# Editing a minibinder against the transcriptional regulator TrmB

The target is TrmB, a transcriptional regulator from Pseudomonadota.

Target sequence: MDHIDRNLLVALHQNAKTTVKALSERVGLSQPSCAERIKRLVERGVIEKFSIQLSPKAVGFPISAIVRVRPFPGEVARVEQVIRDIGEIVQCDKVTGEDAFFCRLHLRSIEELDHCLGRIAHYATTSTSIVRSMPVANRLPPLGGPAPRTSSPSTRP

Starting binder: GPFGNYSKENFSVPYIAGKTPEAIREIEEQIEALEKIAREGSDLTPEEIRYYRKLLLLQLKRAKQ

This is the structural model for those sequences.
Amino acid sequence: MDHIDRNLLVALHQNAKTTVKALSERVGLSQPSCAERIKRLVERGVIEKFSIQLSPKAVGFPISAIVRVRPFPGEVARVEQVIRDIGEIVQCDKVTGEDAFFCRLHLRSIEELDHCLGRIAHYATTSTSIVRSMPVANRLPPLGGPAPRTSSPSTRP
Amino acid sequence: GPFGNYSKENFSVPYIAGKTPEAIREIEEQIEALEKIAREGSDLTPEEIRYYRKLLLLQLKRAKQ
């Protein structure tokens, strides 16, 4: 993945509806070359998909929660299946350590949250935190890597 | 102790499913902790306090049925 590919990824992440014309102008390629690079990024799995990002509040889910889940001994697989079956869980990471799952939920009401927790509680203990804000949303990792080291000949004896 | 956290800045709520006197007491202790935070001032907004209170009250209602 070269510097042009990184610039394309950043531009598409900022606005996925950016035209091939605008992208080609930004990176200094012909439109066919730019389109071919994007096609290859998809084929290689660097771009996993094109999708939308919703506002949960705007679509009727005003409450967001993070639920940490610690399965009872021997129940990890069962808890994972219950989590897969709960539609209000929109993201879940299975992690190392005592709290095997970190779930993000979007909910219509506290009653809905209570219902979701009740389904998990048969097989796990849980701890719930209400989300107040998201200071960093879904953004790209630093694709260019660390800044180059500089060495000055003037610092040599 | 419980999986929850009762500090002013790091409040979280464990789910207690049991109906035993011990479960009821534990839920009541969490409600008391939340109300103390609400009275003494916290970083929690009034809306966040209402959400946690409602969640805990639902657990308590279920435990007493």

All structures, and every judgment of whether an edit strengthens, weakens or maintains binding, are computed rather than measured.

## 1. L58F

The starting binder is our first reference. Its L58, on helix 2, rests against target residues I110, E111 and D114, and here becomes phenylalanine. Predicted affinity is lower. The ring reaches the same residues, but the salt bridge from binder K54 to target E111 disappears, perhaps because the extra bulk disturbs that pairing.

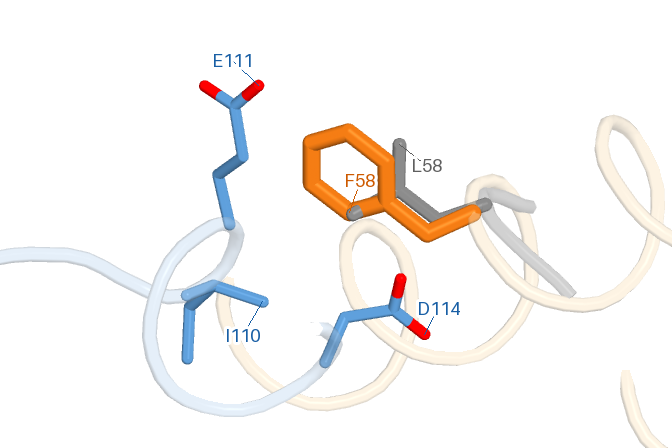
L58F beside target I110, E111 and D114, with the old side chain gray, the new one orange and target residues blue. Here and below, any dashes link polar atoms that lie close in one sampled model; a bond that most other predictions lack is treated as absent in the text.

## 2. G4K

Binder G4, a loop residue that only grazes target S127, becomes lysine. The prediction is essentially unchanged, and the reference keeps glycine. The lysine finds no lasting partner on the target, although neighboring binder F3 gains a backbone hydrogen bond to S127.

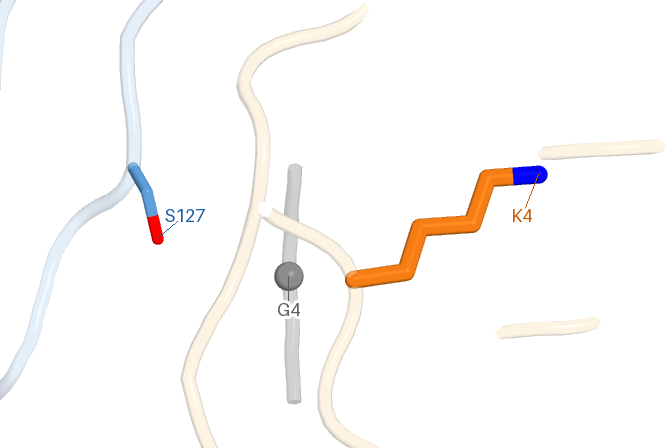
G4K near target S127.

## 3. L58Y

Tyrosine now replaces binder L58 against target I110, E111 and D114. This variant comes out behind in the prediction. As with phenylalanine, the packing persists while binder K54 loses its salt bridge to E111, suggesting that a large ring fits poorly here, with or without a hydroxyl.

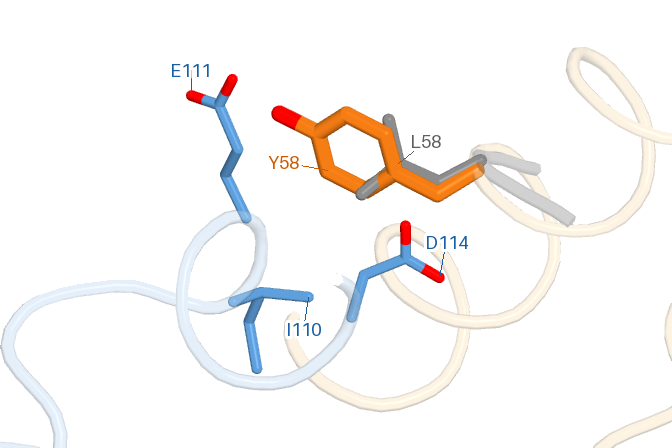
L58Y with target I110, E111 and D114.

## 4. Y52I and L58E

Two edits fall on binder helix 2. Y52I removes a tyrosine that lies against target S129 and I130 and hydrogen-bonds to the I130 backbone, while L58E replaces the leucine facing I110, E111 and D114. The predicted loss is large.

The binder can no longer be placed reliably, so there are no new contacts to read. Losing the tyrosine and putting a carboxylate beside two target acids could both hurt, but this variant cannot separate them.

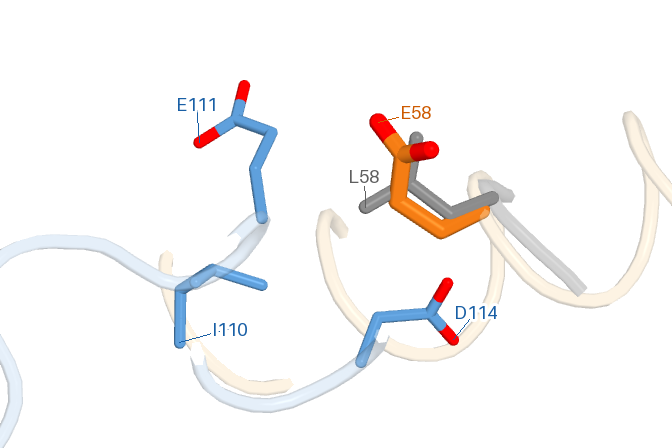
The L58E edit with target I110, E111 and D114.

## 5. L58H

Binder L58, in contact with target I110, E111 and D114, is changed to histidine. The calculation strongly disfavors it. H58 still touches both acids but no longer reaches I110. Hydrophobic contact with I110 probably matters, though the larger rings suggest that it also has to come from a side chain of suitable shape.

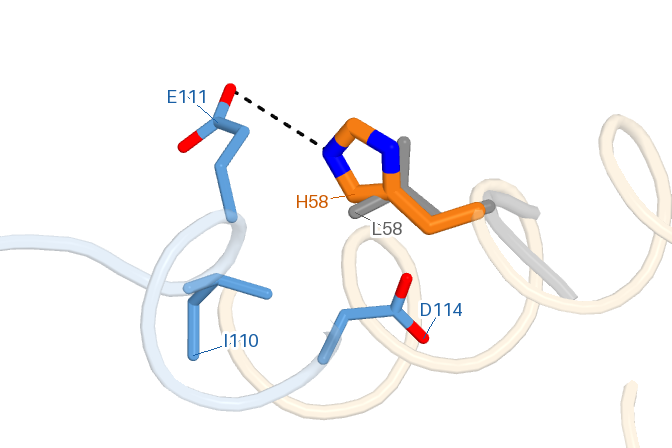
L58H alongside target I110, E111 and D114.

## 6. Y15M and D43A

This variant puts methionine at binder loop position 15 and alanine at loop position 43. Y15 covers target L117, G118 and A121 and pairs its backbone with that of T126; D43 has a backbone hydrogen bond to target R132. Together the edits give a predicted loss.

Both backbone bonds survive, and M15 touches L117, A121 and T126 but leaves G118. Poorer coverage of the target helix or the missing negative charge near R132 could be responsible.

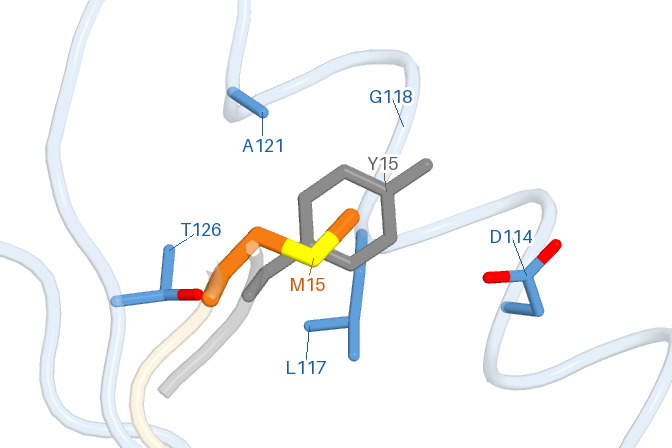
Y15M among target D114, L117, G118, A121 and T126.

## 7. Y51I

Y51, on binder helix 2, sits on a hydrophobic patch formed by target I63, I110 and I130. With isoleucine in its place, predicted affinity is about the same, and the reference stands. The shorter residue keeps I110 and I130 but misses I63, so the aromatic ring appears dispensable.

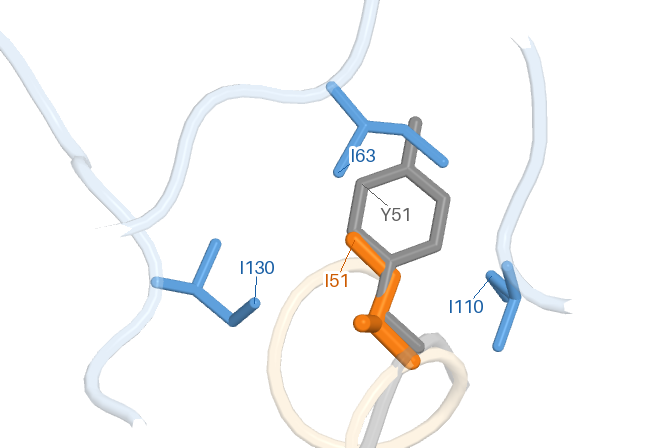
Y51I at target I63, I110 and I130.

## 8. Y52E and L58E

Glutamate replaces both binder Y52, which contacts target S129 and I130, and binder L58, which contacts I110, E111 and D114. The variant is far inferior by the score, and the calculation settles on no trustworthy arrangement of the complex. Repulsion between E58 and the target acids is plausible, but so is damage from removing the tyrosine.

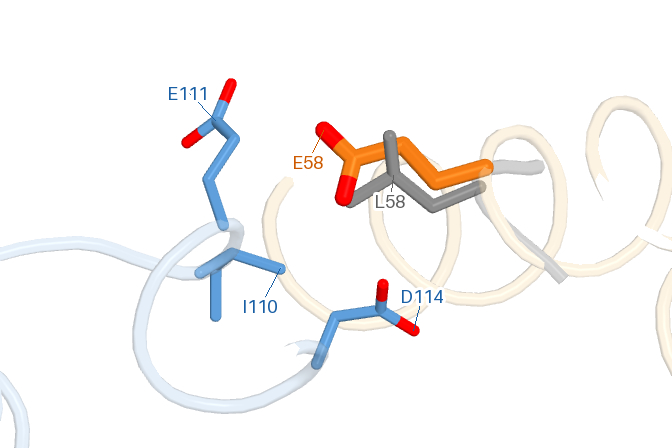
L58E with target I110, E111 and D114, the variant superimposed on the earlier design's pose.

## 9. Y51M

Binder Y51, over target I63, I110 and I130, becomes methionine. Predicted affinity is higher, and this variant becomes the reference. M51 touches the whole patch, including the I63 that isoleucine misses. Since tyrosine has the same partners, the likely advantage is fit: a long, flexible, nonpolar chain can settle among branched side chains more easily than a rigid ring.

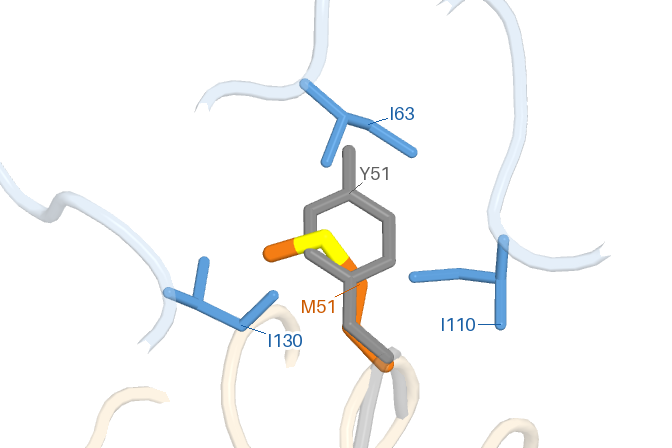
Y51M at target I63, I110 and I130.

## 10. R62Y

On binder helix 2, R62 forms a salt bridge with target D114. Exchanging it for tyrosine is disfavored by the calculation. Y62 makes no persistent contact with the target, so the edit seems to give up a useful charge pair for nothing in return.

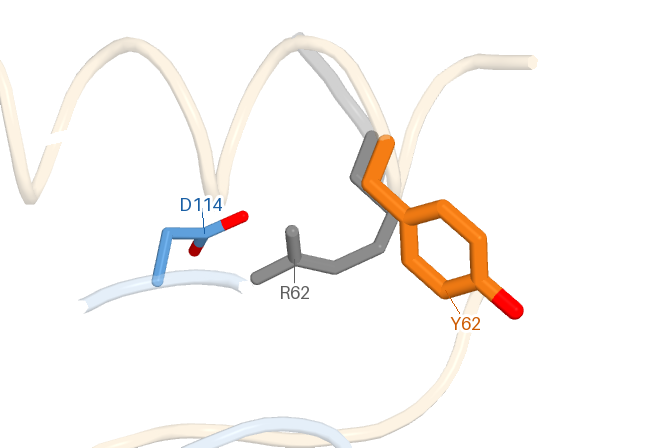
R62Y near target D114.

## 11. P14R

Binder P14, a loop residue that just brushes target T126 and S127, becomes arginine. The variant comes out ahead in the prediction, and R14 joins M51 in the reference.

The arginine only skims T126, so direct contacts do not explain the result. Freeing the backbone from proline might help the flanking V13 and Y15 pair with the target strand, but that is conjecture.

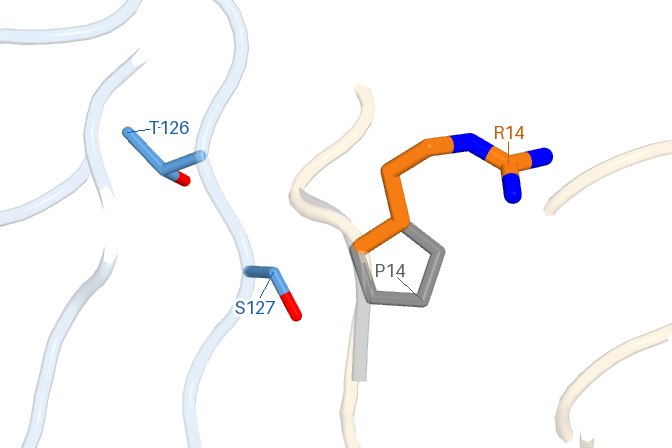
P14R near target T126 and S127.

## 12. D43T

In the current reference, binder D43 makes both a backbone hydrogen bond and a salt bridge with target R132. Threonine here leaves predicted affinity roughly level, and the reference is unchanged. T43 retains only the backbone bond, which suggests that the salt bridge contributes little.

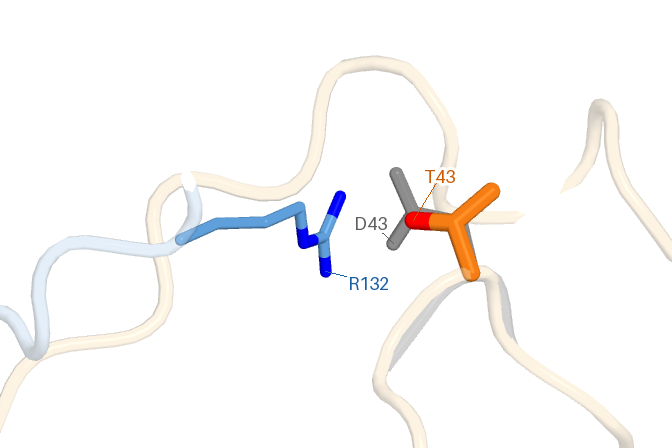
D43T beside target R132.

## 13. Y15Q

Glutamine replaces binder Y15, whose ring spans target L117, G118 and A121 while its backbone bonds to T126. The calculation has no clear preference, so tyrosine stays.

Q15 keeps the backbone bond and the A121 contact, and binder A17 picks up target F72. That new packing may offset what is lost, or the backbone may simply matter more here than the ring.

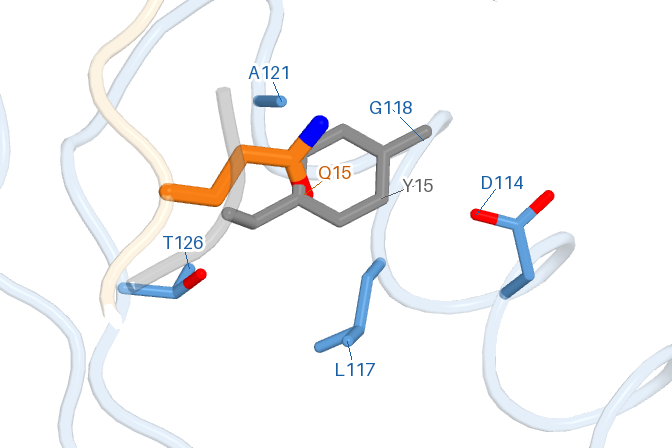
Y15Q among target D114, L117, G118, A121 and T126.

## 14. K54L

K54, on binder helix 2, leans on target I110 and forms a salt bridge with E111. The leucine variant is comparable by the score and is not carried forward.

L54 keeps the I110 contact without the charge pair. Added hydrophobicity may compensate, but the result cautions against blaming the predicted losses for L58F and L58Y wholly on this salt bridge.

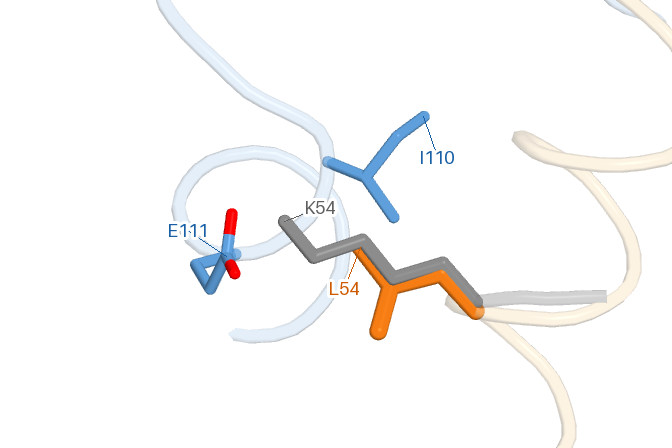
K54L with target I110 and E111.

## 15. Y52E

Binder Y52, which lies against target I130 and hydrogen-bonds to its backbone, becomes glutamate, this time alone. Predicted affinity is much lower.

E52 still touches I130, and binder L44 now meets target R132, but the hydrogen bond is gone. A charged carboxylate cannot donate a hydrogen bond as the tyrosine hydroxyl can, and is probably costly to bury against isoleucine. This edit could therefore account for much of the predicted loss in variant 8, leaving the cost of L58E unknown.

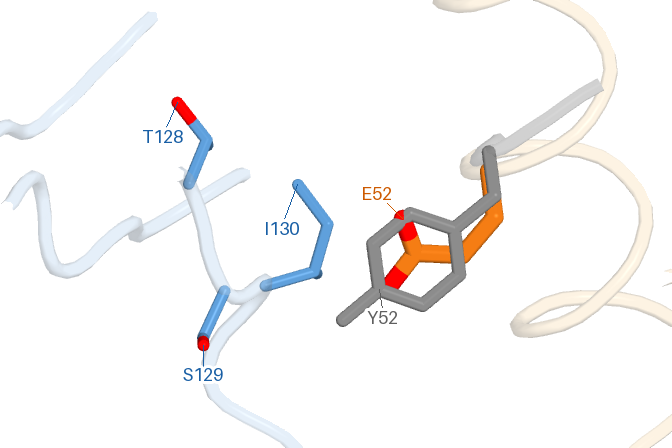
Y52E by target T128, S129 and I130.

## 16. A17V

Binder loop residue A17, in glancing contact with target A121, is enlarged to valine. There is no appreciable predicted gain or loss, and the reference keeps alanine. V17 sits more fully on A121, while binder Y15 now rests against target D114 and hydrogen-bonds to its side chain and backbone. Extra contacts evidently need not improve the prediction.

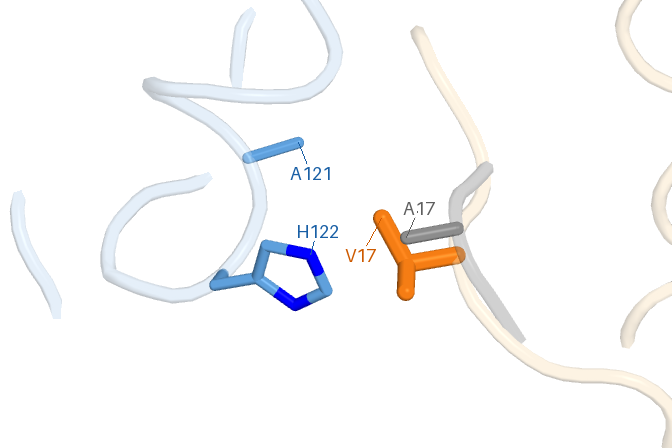
A17V near target A121 and H122.

## 17. D43T and Q59M

Threonine again replaces binder D43, with its backbone bond and salt bridge to target R132, and methionine replaces Q59, a helix 2 residue at the fringe of target D114. The pair is favored by the calculation and enters the reference.

T43 keeps only the backbone bond, and M59 remains marginal to D114. Elsewhere, binder L55 loses target L113, and binder Y15 gains packing and hydrogen bonds with D114. Those same Y15 contacts bring no predicted gain in variant 16, so they are not a sufficient explanation.

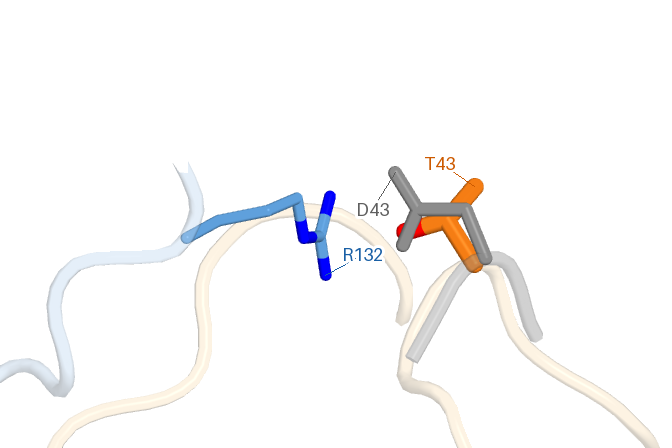
The D43T edit with target R132.

## 18. T43D

Binder T43, linked to target R132 by a backbone hydrogen bond, reverts to aspartate while M59 stays. Predicted affinity hardly moves, and the reference retains threonine. D43 makes the same backbone bond.

With this exchange neutral in both directions, Q59M is the likely source of the preceding predicted gain. It may act through the binder's own helix or internal packing, since it has so little contact with the target.

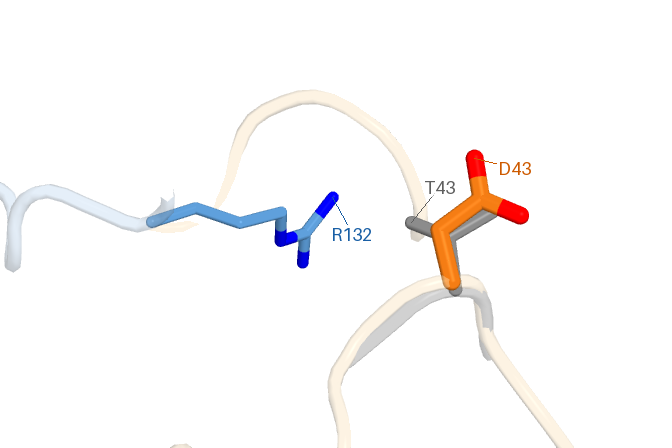
T43D beside target R132.

## The final design and what TrmB wants

The best design is variant 17, carrying P14R, D43T, Y51M and Q59M. Its predicted affinity is far higher than that of the starting binder, and its interface is modelled with confidence.

Final binder: GPFGNYSKENFSVRYIAGKTPEAIREIEEQIEALEKIAREGSTLTPEEIRMYRKLLLLMLKRAKQ

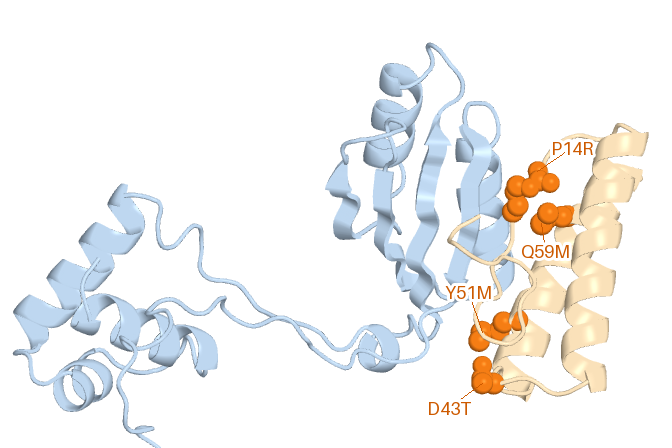
The final complex, with the target pale blue, the binder pale orange and side chains that differ from the start as orange spheres.

The predictions favor a binder helix that lays nonaromatic, hydrophobic side chains around target I110. Methionine is the best residue tried at binder position 51, where it also reaches I63 and I130. Leucine is preferred at 58, where phenylalanine, tyrosine and especially histidine are disfavored; glutamate there is suspect but never tested alone. Binder L55 completes this surface, though it is never edited.

Around that core, the calculation favors tyrosine at binder position 52, hydrogen-bonded to the target I130 backbone, and arginine at 62, paired with target D114. Glutamate at 52 and tyrosine at 62 are choices to avoid, whereas the salt bridges from binder positions 43 and 54 appear replaceable. Binder E48 also pairs with target R132, but its contribution is untested.

Along the target strand, the modelled binder holds on through backbone hydrogen bonds from V13 to T128 and from Y15 to T126, and position 15 tolerates glutamine with its bond intact. At the margins, the predictions favor arginine at binder position 14 and probably methionine at 59, for reasons the contacts do not reveal.